Target: NIPSNAP domain-containing protein from Actinomycetes

Target sequence: MRIYQLRVYTLSTAEALERYRSIHYPRHLTSFPIFGIGVHGLWTDSSEAPRLYALLSFPADSDPAAVTDRYLASPELHADMEGFDTTAILEVTATRLTPAPGSPLV

Starting nanobody (VHH) sequence: EVQLVESGGGLVQPGRSLTLSCAASGFFISLLITGWYRQAPGKQRELVAAIANDKTNYADSVKGRFTISRDNAKNSIYLQMNSLRPEDTALYYCAAKFPWMKGPYWGQGTQVTVSS

A model of the two together, with the target as the first chain:
């Protein structure tokens, strides 16, 4: 059973959000699988707050924090974020999710 | 494993210059907020200089005398300290953090002593 995580990225401006979601987050779609991380959806919300929501999954029996630390130390992160001002990412939160009965993602 | 290793400290006379170096391993500093802090005996640790995305910030007490820089290819951060004064005497720490994280990774520190 995979471990699911809803991540919420808070960006400093709408422009930074647009750059992150349209240029840099798509690079994660290629790099995250190398670490066993699945990306199941990306959303912005309807509010004026510049937030990006990502539904991720991690290998069964893994520690998502440890997997994330490996990614953060990697050349893949460096390549994903090339050209992006990382100080524009103000906060990243994560909520662990467990699939409910009948969930299409398990 | 993330490590920050400072070097370049020592005993110097007032008015002289010194360059501190910090070699980072285990992450790419180009993505991080990096900087130098110092702690004098009996005082709290204070920010000296920080650099992120080529923008710099300095404590008022060192502006015009100290310059922070970094070399992303060498994964290293530097502090050029000119016109040193006795009040600059302190243990100097390299620090680095991802912008969205609470606290930095710290080095072990390098001692700078300015006296006649």
């Amino acid at each position: 059973m995979r471990i699911y995580q809803l991540r919420v990225y808070t960006l400093s401006t709408a422009e930074a959000l647009e750059r992150y979601r349209s240029i840099h987050y798509p690079r994660h779609l290629t790099s995250f699988p190398i670490f066993g991380i699945g990306v199941h959806g990306l959303w912005t919300d309807s509010s004026e707050a510049p937030r990006l929501y990502a539904l991720l999954s991690f290998p069964a029996d893994s520690d998502p924090a440890a997997v994330t630390d490996r990614y953060l130390a990697s050349p893949e992160l460096h390549a994903d974020m090339e050209g992006f001002d990382t100080t524009a990412i103000l906060e990243v939160t994560a909520t662990r999710l467990t699939p409910a009965p009948g969930s299409p993602l398990v | 494993e993330v490590q920050l290793v400072e070097s370049g400290g020592g005993l110097v006379q007032p008015g002289r210059s010194l360059t501190l170096s910090c070699a980072a391993s285990g992450f790419f500093i180009s993505l991080l907020i990096t900087g130098w802090y110092r702690q004098a005996p009996g005082k709290q640790r204070e920010l000296v200089a920080a650099i992120a995305n080529d923008k710099t910030n300095y404590a008022d007490s060192v502006k015009g005398r100290f310059t922070i820089s970094r070399d992303n290819a060498k994964n290293s951060i530097y502090l050029q300290m000119n016109s040193l004064r006795p009040e600059d005497t302190a243990l100097y720490y390299c620090a680095a953090k991802f912008p969205w994280m609470k606290g930095p990774y710290w080095g072990q520190g390098t001692q700078v002593t300015v006296s006649s």

All structures, and all gains, losses and ties in binding, are computed rather than measured.

## Variant 1: p.Leu31Arg

In the binder's CDR1, Leu31 lies against target Leu77, His78, Met81 and Thr86 and makes a backbone hydrogen bond to Thr86. The predicted outcome of p.Leu31Arg is a greatly destabilized complex. The variant has no reliable binding pose, probably because a long, charged side chain is a poor fit for this largely nonpolar patch.

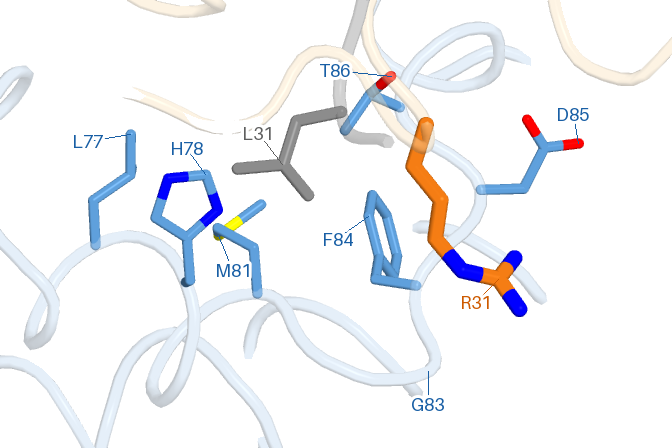
Close-up of p.Leu31Arg, with the old side chain in gray, the new one in orange, and target residues including Leu77, His78, Met81 and Thr86 in blue. The close-ups each come from a single predicted structure, whose polar contacts are dashed; the text goes by what most predictions agree on, which may be fewer bonds.

## Variant 2: p.Ile33Gln

Binder Ile33, also in CDR1, rests on target Thr87. Following p.Ile33Gln, the modelled complex is far less stable. The binder's placement becomes uncertain. Isoleucine can offer a nonpolar surface to threonine's methyl group, which flexible, polar glutamine may fail to replace.

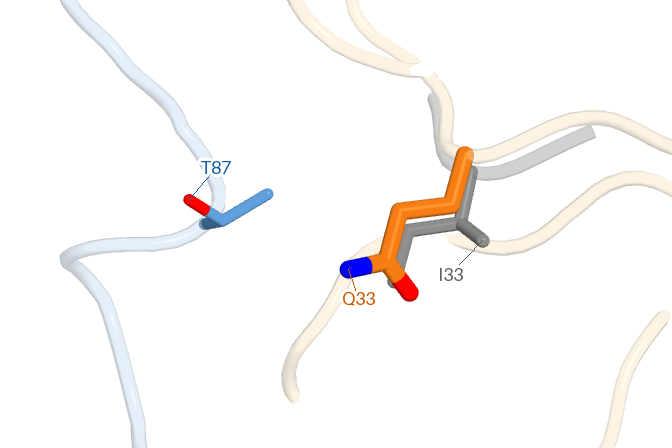
The p.Ile33Gln mutation beside target Thr87.

## Variant 3: p.Leu31Pro

Proline replaces binder Leu31, which contacts target Leu77, His78, Met81 and Thr86. Predicted binding for this variant is much weaker than the baseline's. No trustworthy pose emerges. Proline lacks leucine's reach and constrains the backbone, so it may compromise both the packing and the hydrogen bond to target Thr86.

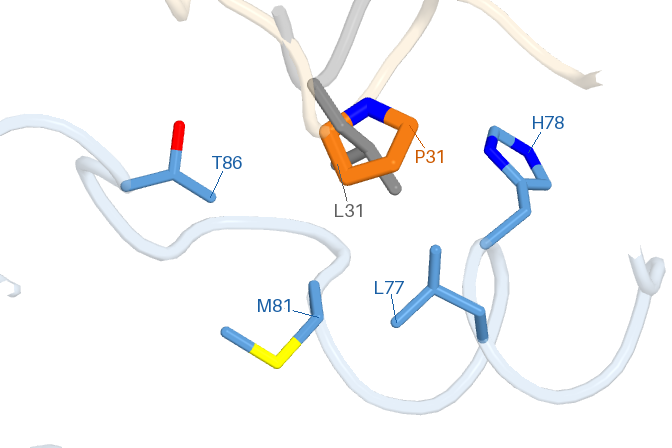
The p.Leu31Pro mutation with target Leu77, His78, Met81 and Thr86.

## Variant 4: p.Lys102Glu

This mutation reverses the charge at binder Lys102, a CDR3 residue with no consistent target contact. With p.Lys102Glu, computed binding suffers badly. Glutamate makes no lasting contact either, so the contacts do not explain the loss.

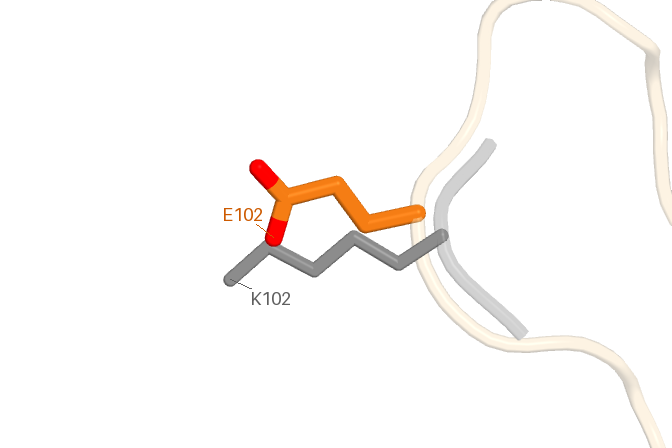
The p.Lys102Glu mutation, with no target residue near enough to draw.

## Variant 5: p.Ile33Gln + p.Phe98Val

Binder Ile33 touches target Thr87, while Phe98 in CDR3 sits against target Leu72 and Leu77. Mutating both yields a binder expected to grip the target far less firmly than the baseline. Its pose is unresolved. Since p.Ile33Gln is already very damaging alone, valine's effect cannot be separated out.

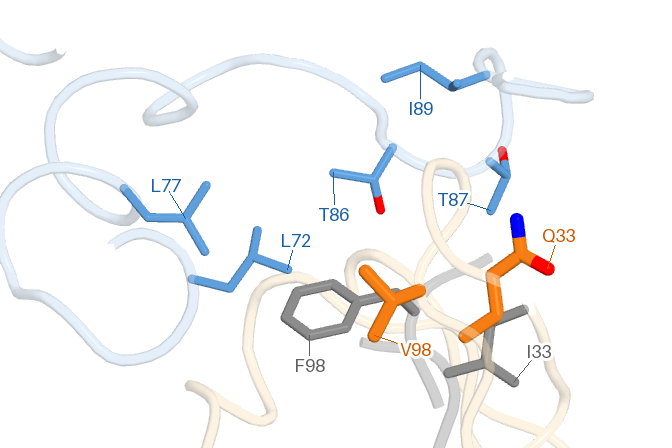
The p.Ile33Gln + p.Phe98Val pair with target Leu72, Leu77 and Thr87.

## Variant 6: p.Ser30Asp

Ser30 in the binder's CDR1 only grazes target His78. The predicted outcome of p.Ser30Asp is a stabilized complex, and this variant becomes the baseline. Asp30 lies against His78 and hydrogen-bonds to it. The carboxylate reaches farther than serine's hydroxyl, which likely makes it a better partner for the histidine ring.

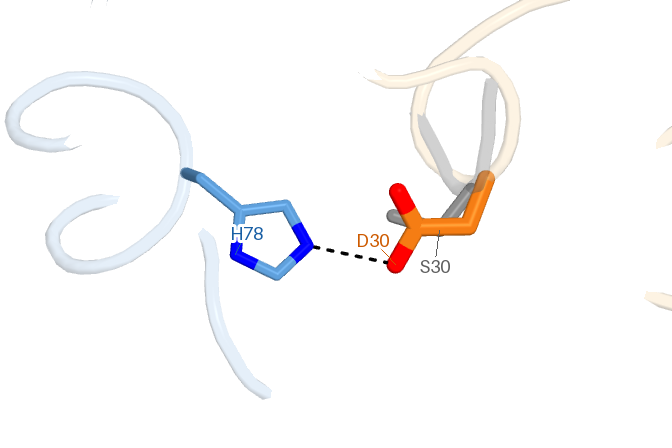
The p.Ser30Asp mutation beside target His78.

## Variant 7: p.Phe27Glu

Binder Phe27, in CDR1, brushes Leu72 and Ala73 on a target helix. Following p.Phe27Glu, the computed complex is much less stable. Glu27 contacts Ala73 but not Leu72. An aromatic ring probably suits this nonpolar surface better than a charge does, even where contact is light.

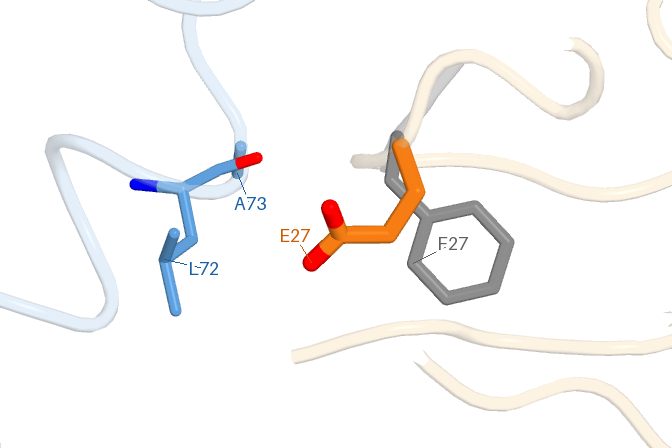
The p.Phe27Glu mutation with target Leu72 and Ala73.

## Variant 8: p.Phe98Ala

Alanine removes the ring that binder Phe98 sets against target Leu72 and Leu77. This variant's modelled binding is far weaker than the baseline's.

Ala98 has no persistent target contact, and other binder residues rearrange. Pro99 trades target Thr86 and Thr87 for Ile89, Trp100 trades target Glu91 for Leu72, and Ile33 picks up target Thr87. These shifts apparently cannot replace a ring covering the two leucines.

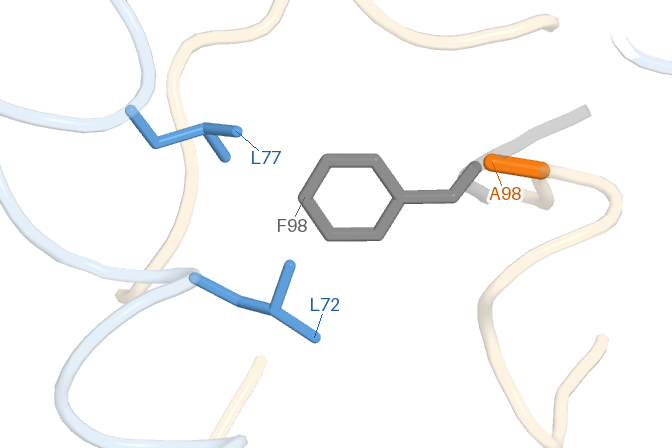
The p.Phe98Ala mutation with target Leu72 and Leu77.

## Variant 9: p.Phe28Thr

In the baseline's CDR1, Phe28 lies across target Ser74, Pro75 and His78. With p.Phe28Thr, predicted binding suffers severely. The binder can no longer be placed reliably. Threonine is probably too small to replace a flat aromatic face against the proline and histidine rings.

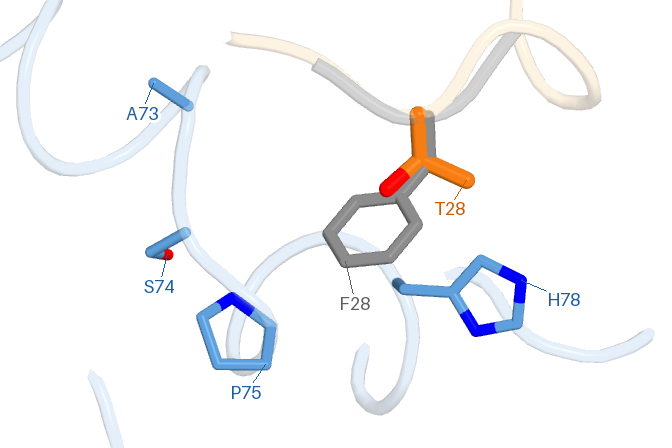
The p.Phe28Thr mutation with target Ala73, Ser74, Pro75 and His78.

## Variant 10: p.Trp100Val

Trp100 in the binder's CDR3 covers target Ile89 and the strand residues Glu91 and Val92. The p.Trp100Val mutation yields a binder predicted to hold the target much less firmly than the baseline. No dependable pose results, likely because valine cannot span the surface that the broad indole ring covers.

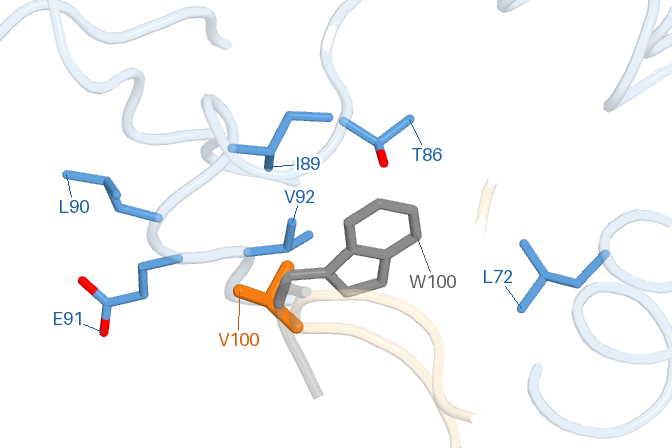
The p.Trp100Val mutation with target residues including Ile89, Glu91 and Val92.

## Variant 11: p.Gly26Tyr + p.Phe28Ser

In the binder's CDR1, Gly26 skims target Ala73, and Phe28 contacts target Ser74, Pro75 and His78. The computed outcome of the pair is a destabilized complex.

Tyr26 hydrogen-bonds to target Asp69 and rests on Ala73, while Ser28 keeps only a faint contact with His78. Binder Phe27 settles onto target Leu72 and Ala73, and binder Leu31 loses its packing against target Thr86. The new contacts may partly offset the missing ring at position 28, but neither mutation is tested alone.

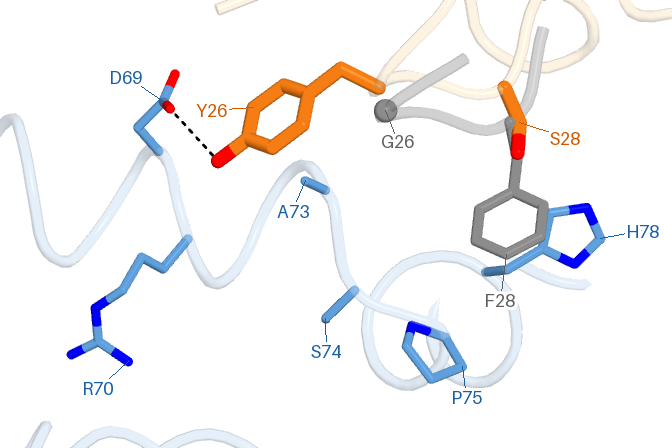
The p.Gly26Tyr + p.Phe28Ser pair with target Asp69, Ala73, Pro75 and His78.

## Variant 12: p.Leu31Ser

In the current baseline, binder Leu31 nestles among target Leu77, His78 and Thr86. Following p.Leu31Ser, the complex is predicted to be far less stable. The pose is again uncertain. Together with the arginine and proline results, this suggests that the site needs both leucine's shape and its nonpolar character.

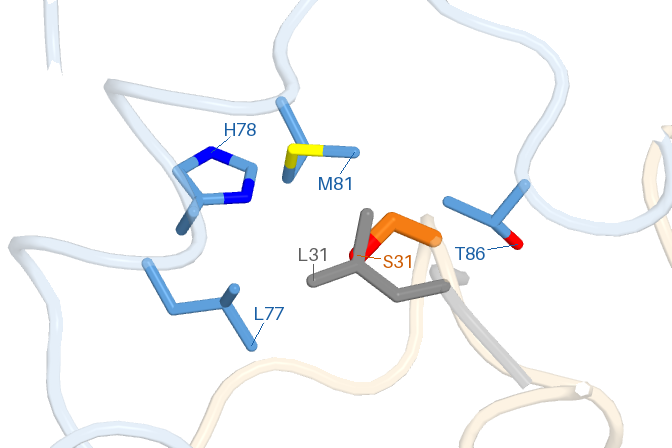
The p.Leu31Ser mutation with target Leu77, His78, Met81 and Thr86.

## Variant 13: p.Trp100Leu

Leucine takes the place of binder Trp100, which contacts target Ile89, Glu91 and Val92. Expected binding for this variant is much weaker than the baseline's. As with valine, no convincing pose appears. Hydrophobicity alone seems insufficient here, and tryptophan's size and flatness probably matter.

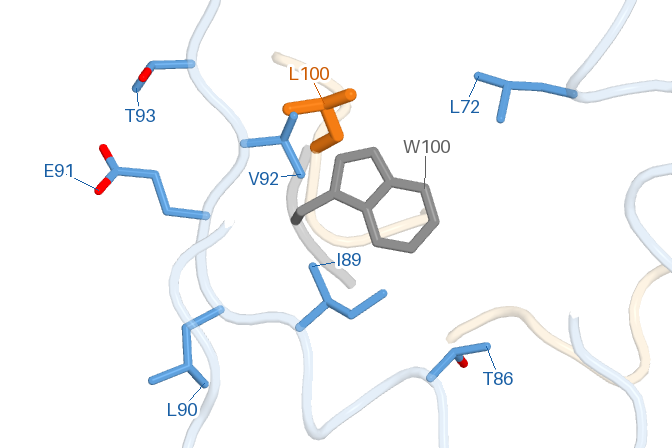
The p.Trp100Leu variant laid onto the earlier design's pose, with target residues including Ile89, Glu91 and Val92.

## Variant 14: p.Ile29Val + p.Lys55Arg

Neither binder Ile29 in CDR1 nor Lys55 in CDR2 consistently touches the target. With both mutated, predicted binding improves, and the pair joins p.Ser30Asp in the baseline.

Val29 still has no regular contact, but Arg55 forms a salt bridge with target Asp85 and a hydrogen bond to target Thr87. Arginine's guanidinium group can engage several partners at once, making it the likelier source of the gain, although no variant isolates it.

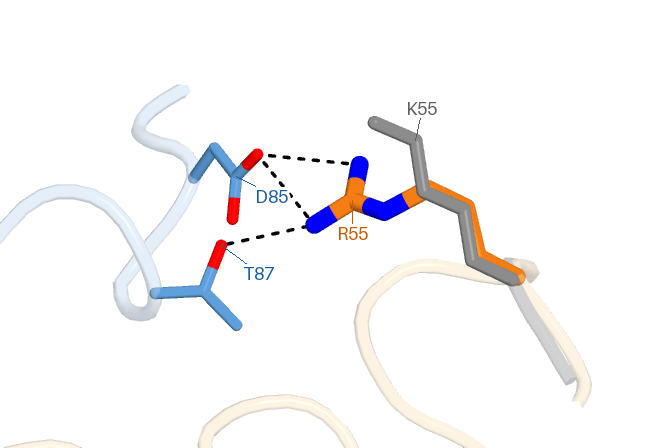
The p.Lys55Arg mutation with target Asp85 and Thr87.

## Variant 15: p.Phe27Tyr

This mutation adds a hydroxyl to binder Phe27, which lightly touches target Leu72 and Ala73. It yields a binder modelled to grip the target more firmly than the baseline, and it is carried forward.

Tyr27 hydrogen-bonds to target Asp69 and sits more fully against Leu72 and Ala73. Glu1 in the binder's framework also gains a backbone hydrogen bond to Asp69. The hydroxyl plausibly anchors the ring against the helix, adding a polar contact without sacrificing nonpolar surface.

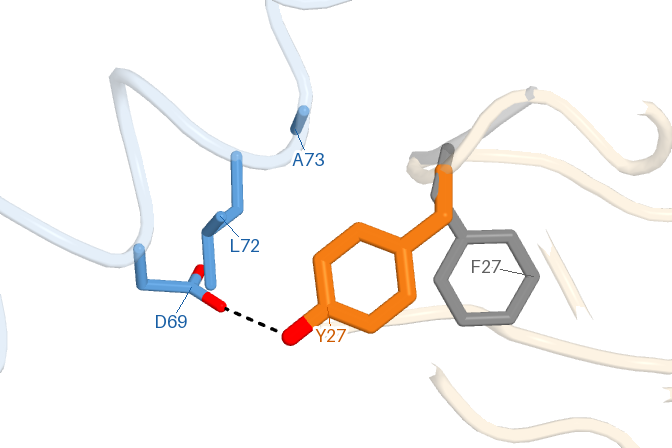
The p.Phe27Tyr mutation with target Asp69, Leu72 and Ala73.

## Variant 16: p.Tyr27Met + p.Phe98His

Binder Tyr27 engages target Asp69, Leu72 and Ala73, and binder Phe98 covers target Leu72 and Leu77. The predicted outcome of replacing both is a strongly destabilized complex.

Met27 makes no stable contact, and His98 only grazes the leucines. Binder Glu1 loses its bond to Asp69, and binder Asp30 its packing against target His78. Binder Pro99 trades target Thr86 for Ile89, while binder Ile33 and Trp100 gain target Thr87 and Tyr20, respectively. Poorer coverage around target Leu72 is a likely cause, with each mutation's share unknown.

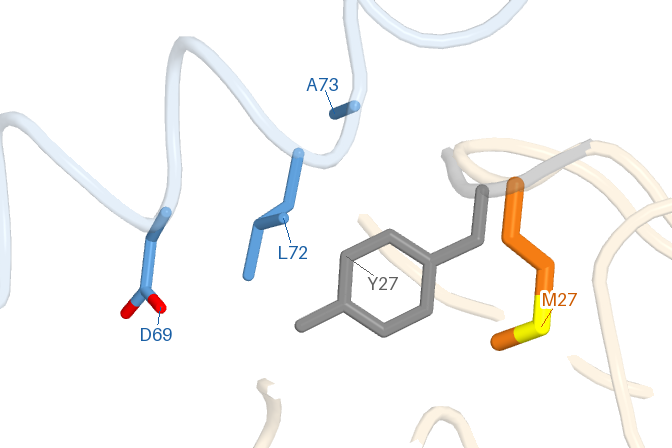
The p.Tyr27Met mutation with target Asp69, Leu72 and Ala73.

## Variant 17: p.Pro104Tyr

Pro104 in the binder's CDR3 has no sustained contact with the target. Following p.Pro104Tyr, the modelled complex is about equally stable, and the baseline keeps proline. Tyr104 does not engage the target either, which may be why the change is tolerated.

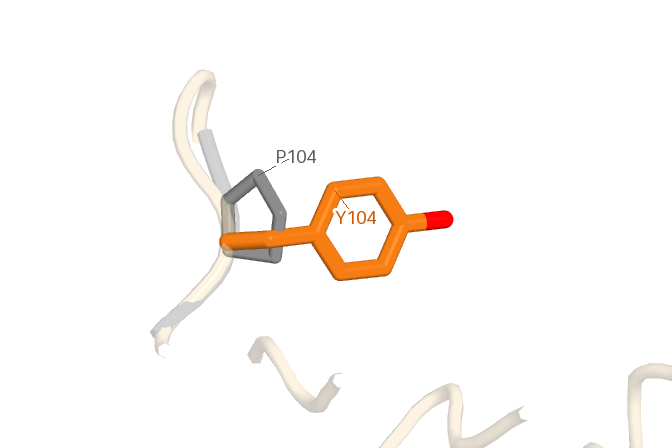
The p.Pro104Tyr mutation, with no target residue close enough to show.

## Variant 18: p.Leu31His + p.Trp100Tyr

Binder Leu31 contacts target Leu77, His78 and Thr86, and binder Trp100 contacts target Ile89, Glu91 and Val92. Computed binding for this double variant is far weaker than the baseline's. It has no well-defined pose. Histidine may be too polar for the leucine site and tyrosine too small for the tryptophan site, but their effects cannot be told apart.

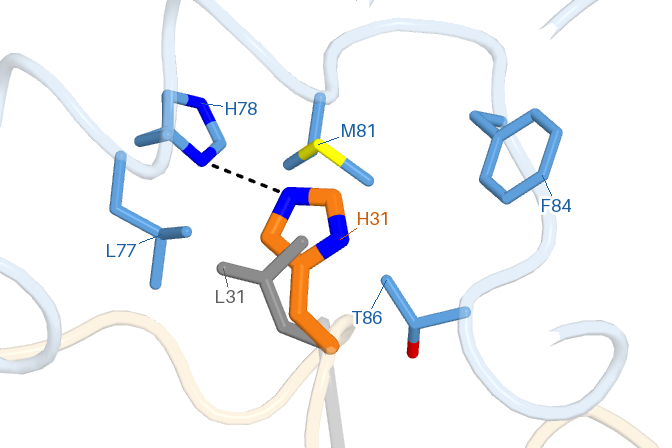
The p.Leu31His mutation with target Leu77, His78, Met81, Phe84 and Thr86.

## Overall best design

The best design is variant 15, which carries p.Phe27Tyr + p.Ile29Val + p.Ser30Asp + p.Lys55Arg. Its predicted binding is far better than that of the starting design, and its interface is modelled with confidence.

Final sequence: EVQLVESGGGLVQPGRSLTLSCAASGYFVDLLITGWYRQAPGKQRELVAAIANDRTNYADSVKGRFTISRDNAKNSIYLQMNSLRPEDTALYYCAAKFPWMKGPYWGQGTQVTVSS

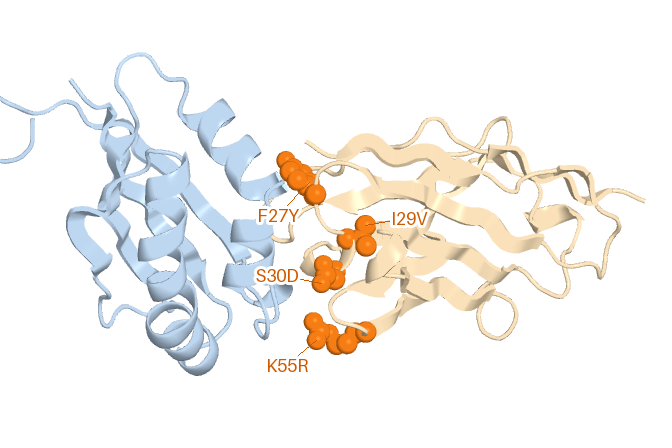
The whole final complex, with the target in pale blue, the binder in pale orange, and side chains that differ from the start as orange spheres.

## What this target wants from a binder

The predictions favor a nonpolar core of binder Phe28, Leu31, Phe98 and Trp100. The first three cover the target's largely helical surface from Leu72 to His78, while Trp100 reaches target Ile89, Glu91 and Val92. Between these patches, binder Pro99 rests on target Thr86 and Thr87.

Around the core, they favor matched polar partners on the binder: Tyr27 for target Asp69, Asp30 for target His78, and Asn53 and Arg55 for target Asp85. The evidence for Arg55 comes only in company with Val29.

They argue against shrinking the binder's core aromatics, replacing Leu31 with a charged, polar or backbone-constraining residue, and placing glutamate at position 27 or glutamine at 33. They also disfavor glutamate at binder position 102, so a residue without lasting target contacts is not necessarily free to change.